# Editing a nanobody against a PPM-type phosphatase domain

The nanobody covered a surface made mostly of loops on its target, a PPM-type phosphatase domain-containing protein from Acidobacteriota. Part of the site was a nonpolar stretch rich in leucine, proline and phenylalanine, and another part carried charged arginine and glutamate side chains. All structures and binding effects described here were computed, and none was measured.

Target sequence: MQLPFPRKKKSLAPAAPQPAPIAVPRMNEAEMAAVYHGKRIGGDFYDFLRVSPHVVLFGLLDVAGRHQENQTIVSAAQKTFRTMGTELFSGDDINESNAMLELSLQLNRTIMQTAGGVRSCPAFVGAYNDLLGTVCYSNAGHTPALLRDHTGITQLPATGLPFGLFSHVTHDAPTAALEAGAALLLVSRGVTEGKCRGEEFGLERVEKALEKATLSNAEQLCGKILDSVEQFMCAPPTHNDVTALALVRLSAAKAASA

Starting nanobody: QVQLQESGGGLVQPGGSLRLSCAASGTNIRYEVMGWYRQAPGKERELVASILNPRLIHYAESVEGRFTISRDNVKNTLYLQMNSLKPEDTAMYYCRDVDRESWGQGTQVTVSS

The two are predicted to dock like this:
């Protein structure tokens, strides 16, 4: 009988399963989804949180490296995201940019305290406002988000350095329009760094896949993107986690039939 | 696969200047958070400066105003210009691709009185 090697500590378990129950909020004219493929070896994490009748928060955290404490970082970040997201966005007459900047400062503080100021934690955090048709966001050193609409694809690049490295950083929280029929796509570094024979998939291939995709179902969009990178890779992924998160604003015809 | 090679260290008197270089291969530093770290004997390795692009730069308080991080995207090379050097700047200096967690072998900087 094979002797078991030392058991993995419980602090390693939450990286592969979703760290907490995550419910995608129901929306009448939009869909959000995230799809994760891989083993529990990375620090990918996403969450969704409805904070008012018209505002849903979402985020993708991409903790650098494969470390045992990633679960602890992700759990602390999720708690801050939900607690501070509710506090900052649930009042009347909210300035969404100011709320997003404060949420980013609190996430950075939490991650620094949890990880000792030595771990880079790229993140994209957004607030979708269905009354305005907008996304207010902070991109803390994360892979550029991709916005596809009738004008083509626009990158939403970093607005600040990654969380977790500096106790005092300045972030920006711009706003992008999300028109009916448009989509916002986030991908983790595992997607862009997917390899075949030393060549990485890259953001350009993500853009090509997004350009060809049907924007009627957020989960299917995520799945198509992840299928594209997995087909590119020469060997089955052994350690790369791939995550995609999509926000799709449905056209009027699609919204009526849903 | 990421390879980082530092150069430009040496012996310098207090108040002097040095320019460190880090030639990178296996990564495109234009799209990476790049950093300079240092480790003095008996101390922990510490962040000195990092850059994602010219508008997104951070310096440790101990070096701000004296050190300048920059990069040449054509040569795929990261730089650290170090001015007004002090004995406490004596350390091994390391280049890092932060999110790929890749390190160079380091270059020694010694500031002797």
């Amino acid at each position: 009988m094979q002797l078991p090697f030392p058991r993995k500590k419980k602090s390693l378990a939450p990286a592969a399963p979703q760290p907490a129950p995550i419910a995608v909020p129901r929306m009448n004219e939009a869909e959000m989804a995230a799809v994760y493929h891989g083993k529990r070896i990375g620090g990918d994490f996403y969450d969704f949180l409805r904070v008012s009748p018209h505002v849903v928060l979402f985020g993708l955290l991409d903790v650098a490296g494969r470390h045992q404490e990633n679960q602890t970082i992700v759990s602390a970040a999720q708690k801050t995201f939900r607690t501070m997201g509710t506090e900052l966005f649930s009042g009347d007459d909210i300035n969404e940019s100011n709320a997003m900047l404060e949420l980013s400062l609190q996430l950075n503080r939490t991650i620094m305290q949890t990880a000792g100021g030595v771990r880079s934690c790229p993140a994209f955090v957004g607030a979708y406002n269905d009354l305005l048709g907008t996304v207010c966001y902070s991109n803390a050193g994360h892979t550029p988000a991709l916005l596809r609409d009738h004008t083509g694809i626009t990158q939403l690049p970093a607005t600040g350095l990654p969380f977790g490295l500096f106790s005092h950083v300045t972030h920006d929280a711009p706003t992008a329009a999300l028109e009916a029929g448009a989509a916002l796509l986030l991908v983790s570094r595992g997607v862009t760094e997917g390899k075949c024979r030393g060549e990485e998939f890259g953001l350009e291939r993500v853009e090509k896949a997004l350009e060809k995709a049907t924007l009627s179902n957020a989960e299917q969009l995520c799945g198509k993107i992840l299928d594209s990178v997995e087909q590119f890779m020469c060997a089955p992924p052994t350690h790369n986690d791939v995550t995609a998160l999509a926000l799709v604003r449905l056209s009027a015809a699609k919204a009526a039939s849903a | 696969q990421v390879q980082l090679q530092e150069s430009g260290g040496g012996l310098v008197q207090p108040g002097g200047s040095l320019r460190l270089s880090c030639a990178a291969s296996g990564t495109n530093i234009r799209y990476e958070v790049m950093g300079w770290y240092r480790q003095a004997p008996g101390k922990e390795r510490e962040l000195v400066a990092s850059i994602l692009n010219p508008r997104l730069i951070h310096y440790a308080e101990s070096v701000e105003g004296r050190f300048t991080i920059s990069r040449d995207n054509v040569k795929n090379t990261l730089y650290l210009q170090m001015n007004s050097l002090k004995p406490e700047d004596t350390a091994m200096y390391y280049c890092r691709d932060v999110d790929r967690e890749s390190w160079g072998q380091g270059t020694q900087v010694t500031v002797s009185s």

Residues were numbered sequentially along each chain, without an antibody numbering scheme. Each mutant was made from, and compared with, the best design so far, called the template.

## 1. S50D

Ser50, in the binder's CDR2, grazed target Leu161 and Phe166. Replacing it with aspartate was expected to hurt binding greatly. The mutant could not be placed reliably on the target, perhaps because a carboxylate is costly to bury beside nonpolar side chains.

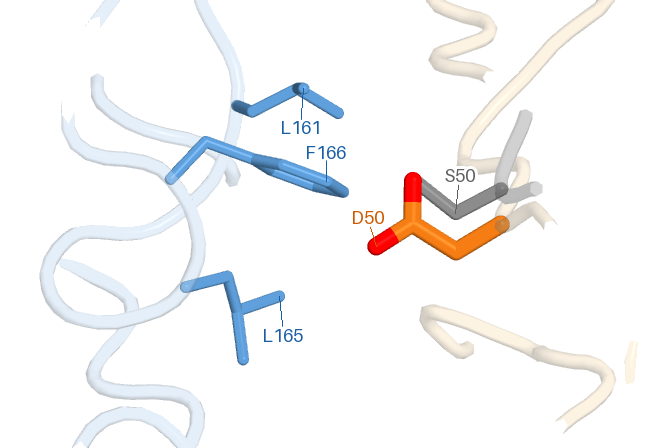
S50D is shown near target Leu161, Leu165 and Phe166, with the old side chain gray, the new one orange and target residues blue. Throughout, dashed lines are the polar contacts of just the one model drawn; the description keeps to bonds found in a majority of the models.

## 2. L52H

Histidine replaced CDR2 Leu52, which lay in faint contact with target Gly141, Ala158, Gly160 and Leu161. This was expected to hurt severely, and no dependable binding mode emerged. A rigid, polar ring may have fitted poorly so near the target's backbone.

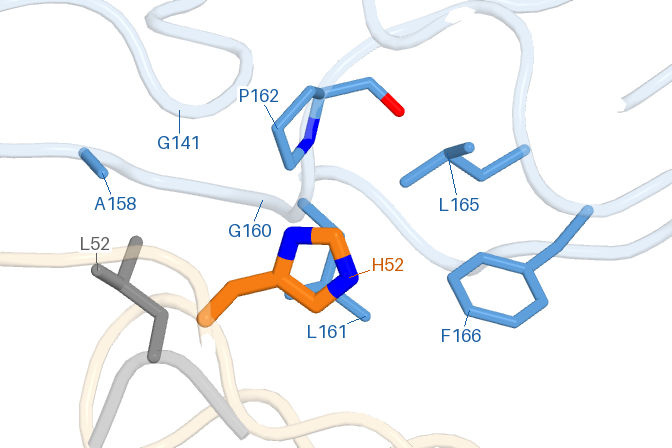
L52H is overlaid on the earlier design's pose, near target Gly141, Ala158, Gly160 and Leu161.

## 3. R100S

Arg100 in CDR3 rested against target Glu193 and formed salt bridges with it and Glu200, although the target's positive Arg189 and Lys195 were also close. Shortening it to serine was expected to do great harm. The model gave no trustworthy complex, suggesting that attraction to the glutamates had outweighed the nearby repulsion.

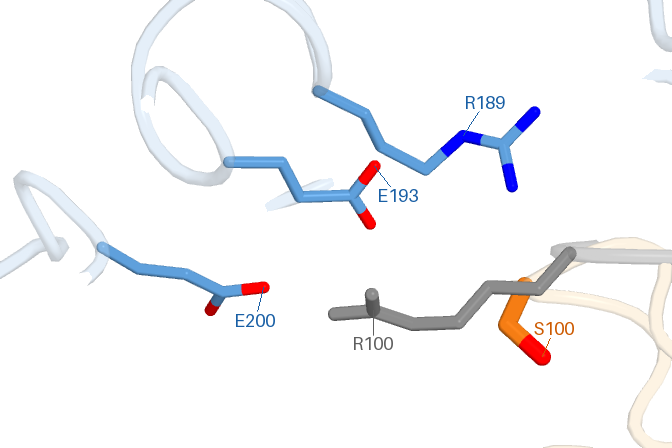
R100S is shown with target Arg189, Glu193 and Glu200.

## 4. E32M

Glu32 in CDR1 made a salt bridge with target Arg189 while sitting near the like charge of target Glu193. Methionine here was expected to hurt badly. The nanobody's placement became uncertain, possibly because a nonpolar side chain suited these charged surroundings poorly.

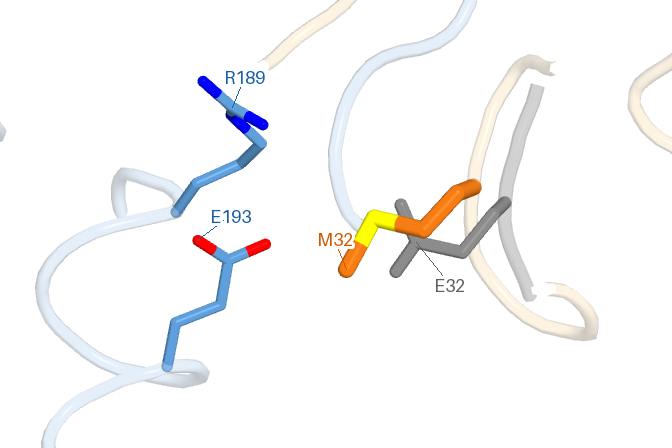
E32M is shown beside target Arg189 and Glu193.

## 5. L56I

CDR2 Leu56, which lay along target Ala158, Thr159, Gly160 and Leu161, became isoleucine. The edit was expected to help, and this mutant became the template.

Ile56 covered the same stretch, and the gains appeared elsewhere. Binder Leu47 met target Leu165, binder Ser50 settled against target Leu161, and binder His58 formed a hydrogen bond to the backbone of target His168. Isoleucine branches closer to the backbone than leucine does, which may have seated this face of the nanobody more snugly.

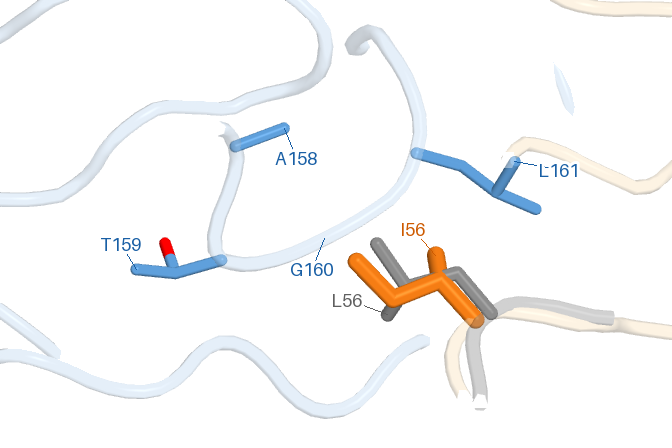
L56I is shown against target Ala158, Thr159, Gly160 and Leu161.

## 6. D99N

Asp99 in CDR3 hydrogen-bonded to target Ser120 and leaned on target Arg189, forming a salt bridge with it. Its neutral counterpart, asparagine, was expected to help, so the template now carried L56I/D99N.

Asn99 kept the Ser120 bond and the contact with Arg189, to which its backbone now hydrogen-bonded. Arg189 lost its salt bridges to both binder position 99 and Glu32, but it also no longer sat close to binder Arg100. The new bond and the eased repulsion may have repaid those losses. The Glu32 salt bridge itself thus appeared dispensable, at least in this design.

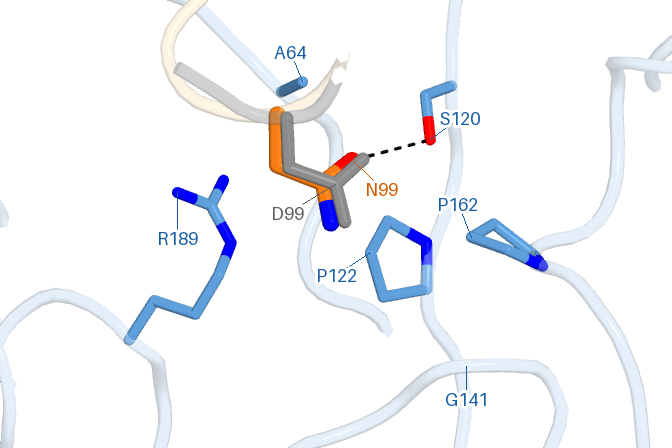
D99N is shown among target residues including Ser120, Pro122 and Arg189.

## 7. R96K

Lysine replaced CDR3 Arg96, which hydrogen-bonded to the backbone of target Val118. The swap was expected to hurt. Lys96 found no lasting partner, and binder Glu101 lost its hold on target His67, although binder Asn99 gained contact with target Pro122. Positive charge alone seemed insufficient, and arginine's longer reach and broad hydrogen-bonding group probably mattered.

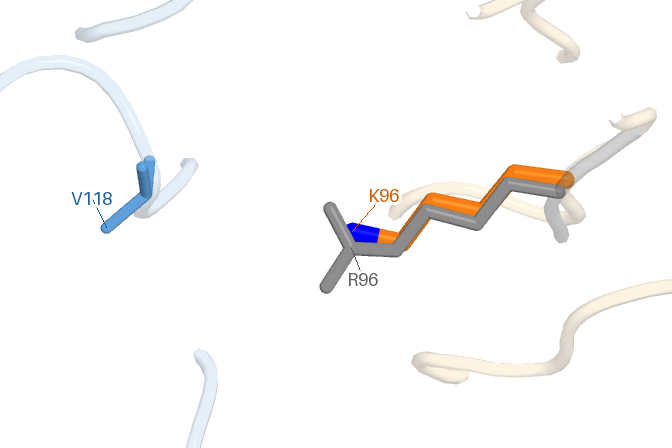
R96K is shown next to target Val118.

## 8. L52F

Binder Leu52, at the fringe of target Gly141, Ala158, Gly160 and Leu161, was changed to phenylalanine. The edit was expected to hurt considerably, and it left the complex poorly defined. Since this ring is nonpolar, shape or bulk offered a likelier explanation than polarity, and one that also covered histidine.

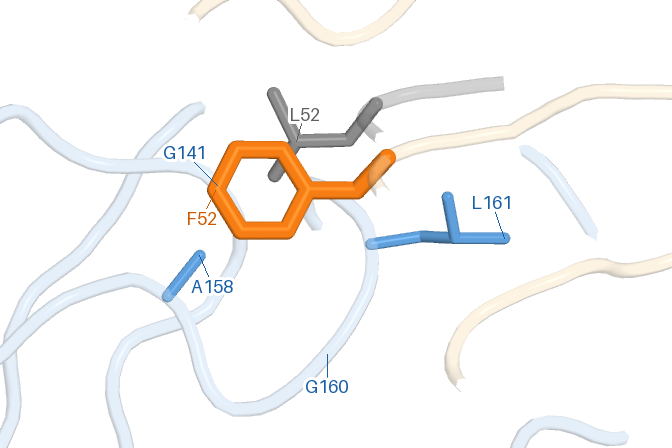
L52F is shown with target Gly141, Ala158, Gly160 and Leu161.

## 9. Y59T

Tyr59 in CDR2 lightly brushed target Phe166. Threonine in its place was expected to make little difference, and the template was kept. Thr59 brushed Phe166 in the same way, suggesting that the aromatic ring added little there. Binder Arg100 was no longer near target Lys195, without evident benefit.

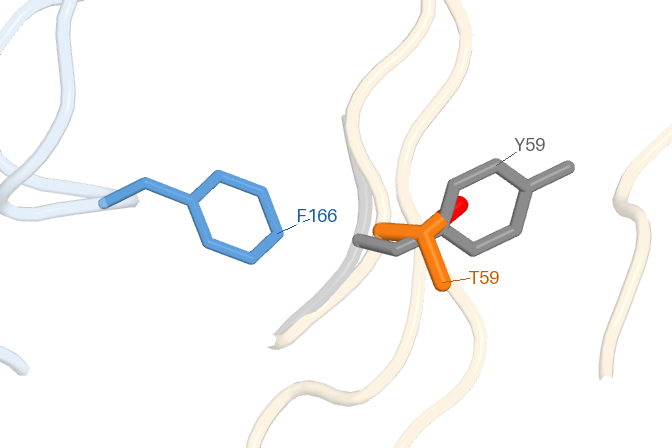
Y59T is shown beside target Phe166.

## 10. N99V

Valine replaced binder Asn99, which hydrogen-bonded to target Ser120 and held target Arg189 through packing and a backbone hydrogen bond. This was expected neither to help nor to hurt, so asparagine stayed.

Val99 gave up those bonds and pressed against target Pro122 and Arg189. Binder Glu32 regained its salt bridge to Arg189, but binder Arg100 again approached that positive charge, and binder Glu101 let go of target His67. The gains and losses plausibly cancelled.

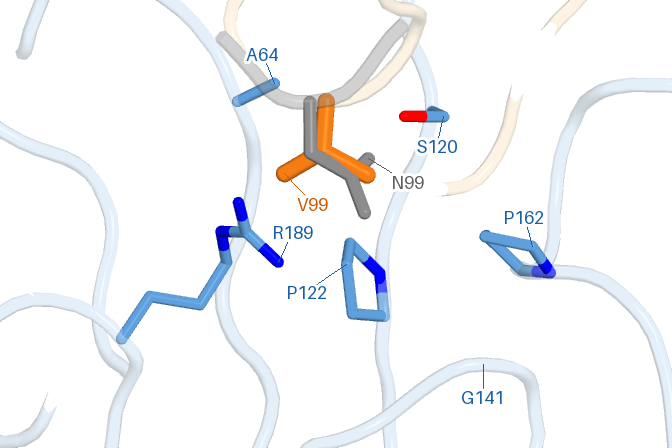
N99V is shown near target Ser120, Pro122 and Arg189.

## 11. N99S

Binder Asn99, the partner of target Ser120 and Arg189, was next changed to serine. That edit was expected to hurt a great deal. Ser99 retained only the backbone hydrogen bond to Arg189, and binder Glu101 stopped resting against target His67. Serine was probably too short to bond as asparagine had, and it lacked valine's nonpolar surface to compensate.

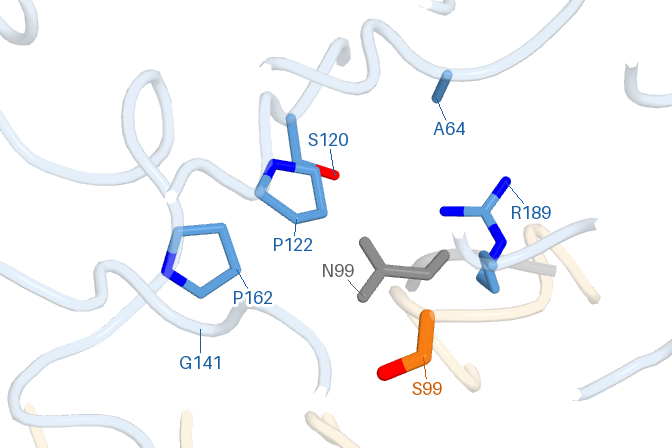
N99S is shown with target Ser120, Pro122 and Arg189.

## 12. L52W

Tryptophan took the place of binder Leu52, which skimmed target Gly141, Ala158, Gly160 and Leu161. It was expected to hurt sharply, and no convincing bound arrangement was found. Histidine, phenylalanine and tryptophan had all fared alike, consistent with a space that admitted leucine but not a ring. Sparse contacts evidently did not guarantee spare room.

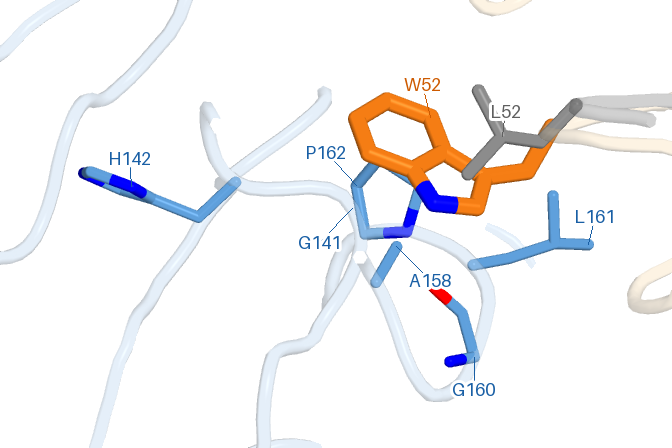
L52W is overlaid on the earlier design's pose, near target Gly141, His142, Ala158, Gly160 and Leu161.

## 13. I56L

Binder Ile56, lying along target Ala158 through Leu161, was returned to leucine, this time with Asn99 present. The reversal was expected to hurt substantially.

Leu56 lost contact with Leu161. Binder Leu47, His58 and Arg96 also parted from target Leu165, Val169 and Val118, respectively, while binder Asn99 gained target Pro122. Such scattered losses supported the idea that isoleucine helped position the wider interface.

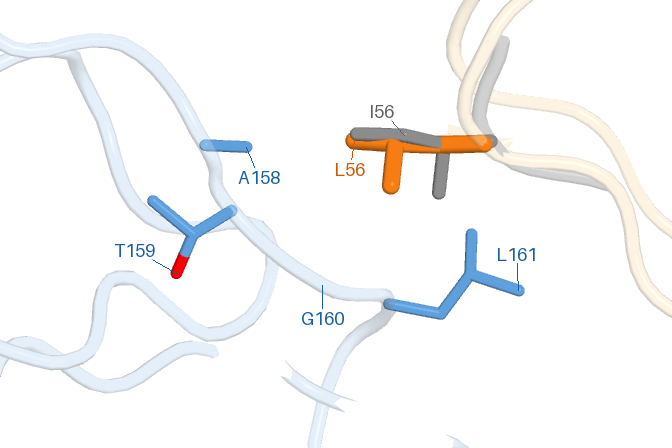
I56L is shown along target Ala158, Thr159, Gly160 and Leu161.

## 14. N99Y

Tyrosine was substituted for binder Asn99, which engaged target Ser120 and Arg189. Binding was expected to remain about the same, and the template did not change.

Tyr99 hydrogen-bonded to target Asp62 and lay against it and target Ala64, Pro122 and Arg189. As with valine, Arg189 again paired with binder Glu32 and neared binder Arg100. The broader contact apparently just offset the loss of asparagine's bonds and the renewed repulsion.

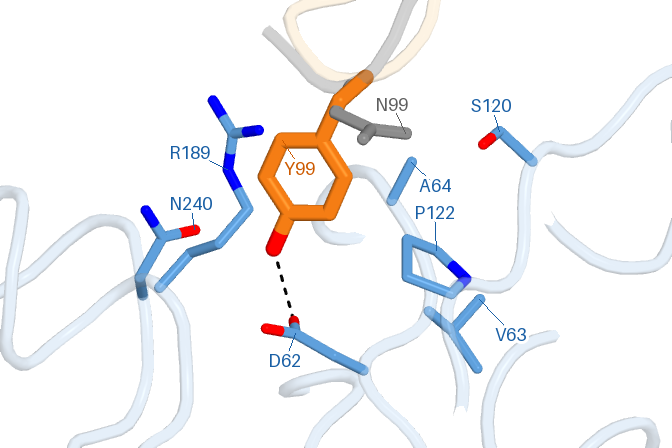
N99Y is shown among target Asp62, Ala64, Ser120, Pro122 and Arg189.

## 15. Y59I

Binder Tyr59, in glancing contact with target Phe166, became isoleucine. This edit was expected to hurt. Ile59 made no persistent contact with the target, binder Arg96 lost its bond to target Val118, and binder Arg100 drew near target Arg189. Because the similarly branched threonine had been tolerated, losing a hydroxyl group may have mattered, but the local contacts did not settle the cause.

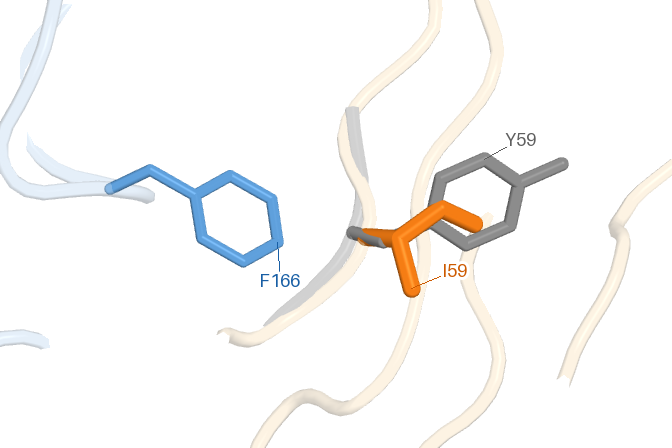
Y59I is shown near target Phe166.

## 16. H58G

His58 in CDR2 sat against target Leu161, Phe166 and Val169, and the change to glycine removed its side chain. The edit was expected to help, and the mutant became the template.

Gly58 made only slight contact with Leu161 and Phe166. However, the backbone of binder Tyr59 now hydrogen-bonded to target His168, and framework Trp103 reached target Val118. Binder Val98 left target Leu165, and binder Arg100 was no longer close to target Lys195. Less bulk or a more flexible backbone may have let the neighbouring strand settle closer to the target.

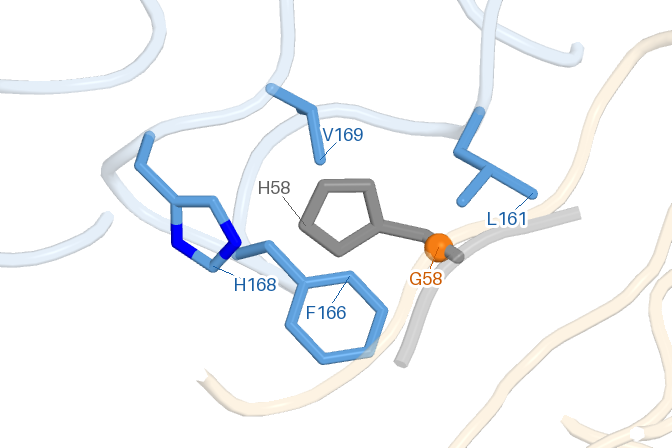
H58G is shown with target Leu161, Phe166, His168 and Val169.

## The resulting design

The best design carried L56I/H58G/D99N. Together these edits were expected to help greatly relative to the starting nanobody, and the interface was predicted with confidence.

Final nanobody: QVQLQESGGGLVQPGGSLRLSCAASGTNIRYEVMGWYRQAPGKERELVASILNPRIIGYAESVEGRFTISRDNVKNTLYLQMNSLKPEDTAMYYCRDVNRESWGQGTQVTVSS

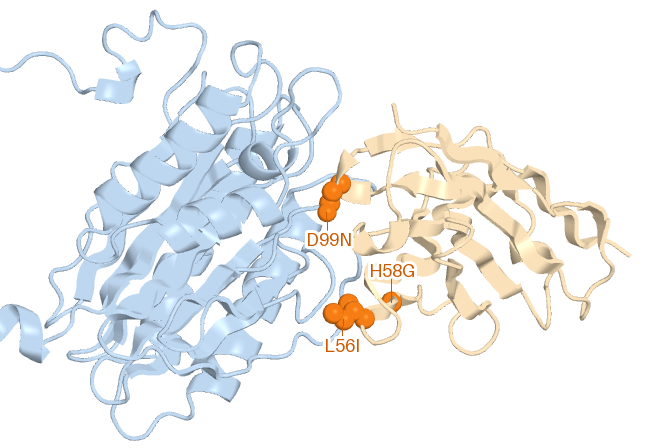
The whole final complex is shown with the target pale blue, the binder pale orange and the side chains that differ from the start as orange spheres.

## What the predictions favored

Along the target's loop from Ala158 to Phe166, the predictions favored compact, uncharged side chains. Binder Val33 met target Pro162, binder Leu47 and Ser50 flanked target Phe166, and isoleucine was preferred to leucine at binder position 56. Glycine was preferred to histidine at 58, next to a backbone hydrogen bond from position 59 to target His168. Aspartate at 50, rings in place of Leu52 and isoleucine at 59 were changes to avoid.

On the more polar side, the predictions favored arginine at binder position 96 for the backbone of target Val118, and at 100 for target Glu193 and Glu200. Binder Glu101 and Trp103 added contacts with target His67 and Val118, though neither was edited. Binder position 99 did best with a neutral side chain large enough to rest against target Arg189, with asparagine, valine and tyrosine serving about equally. Serine at 99 or 100, lysine at 96 and methionine in place of Glu32 were all expected to hurt.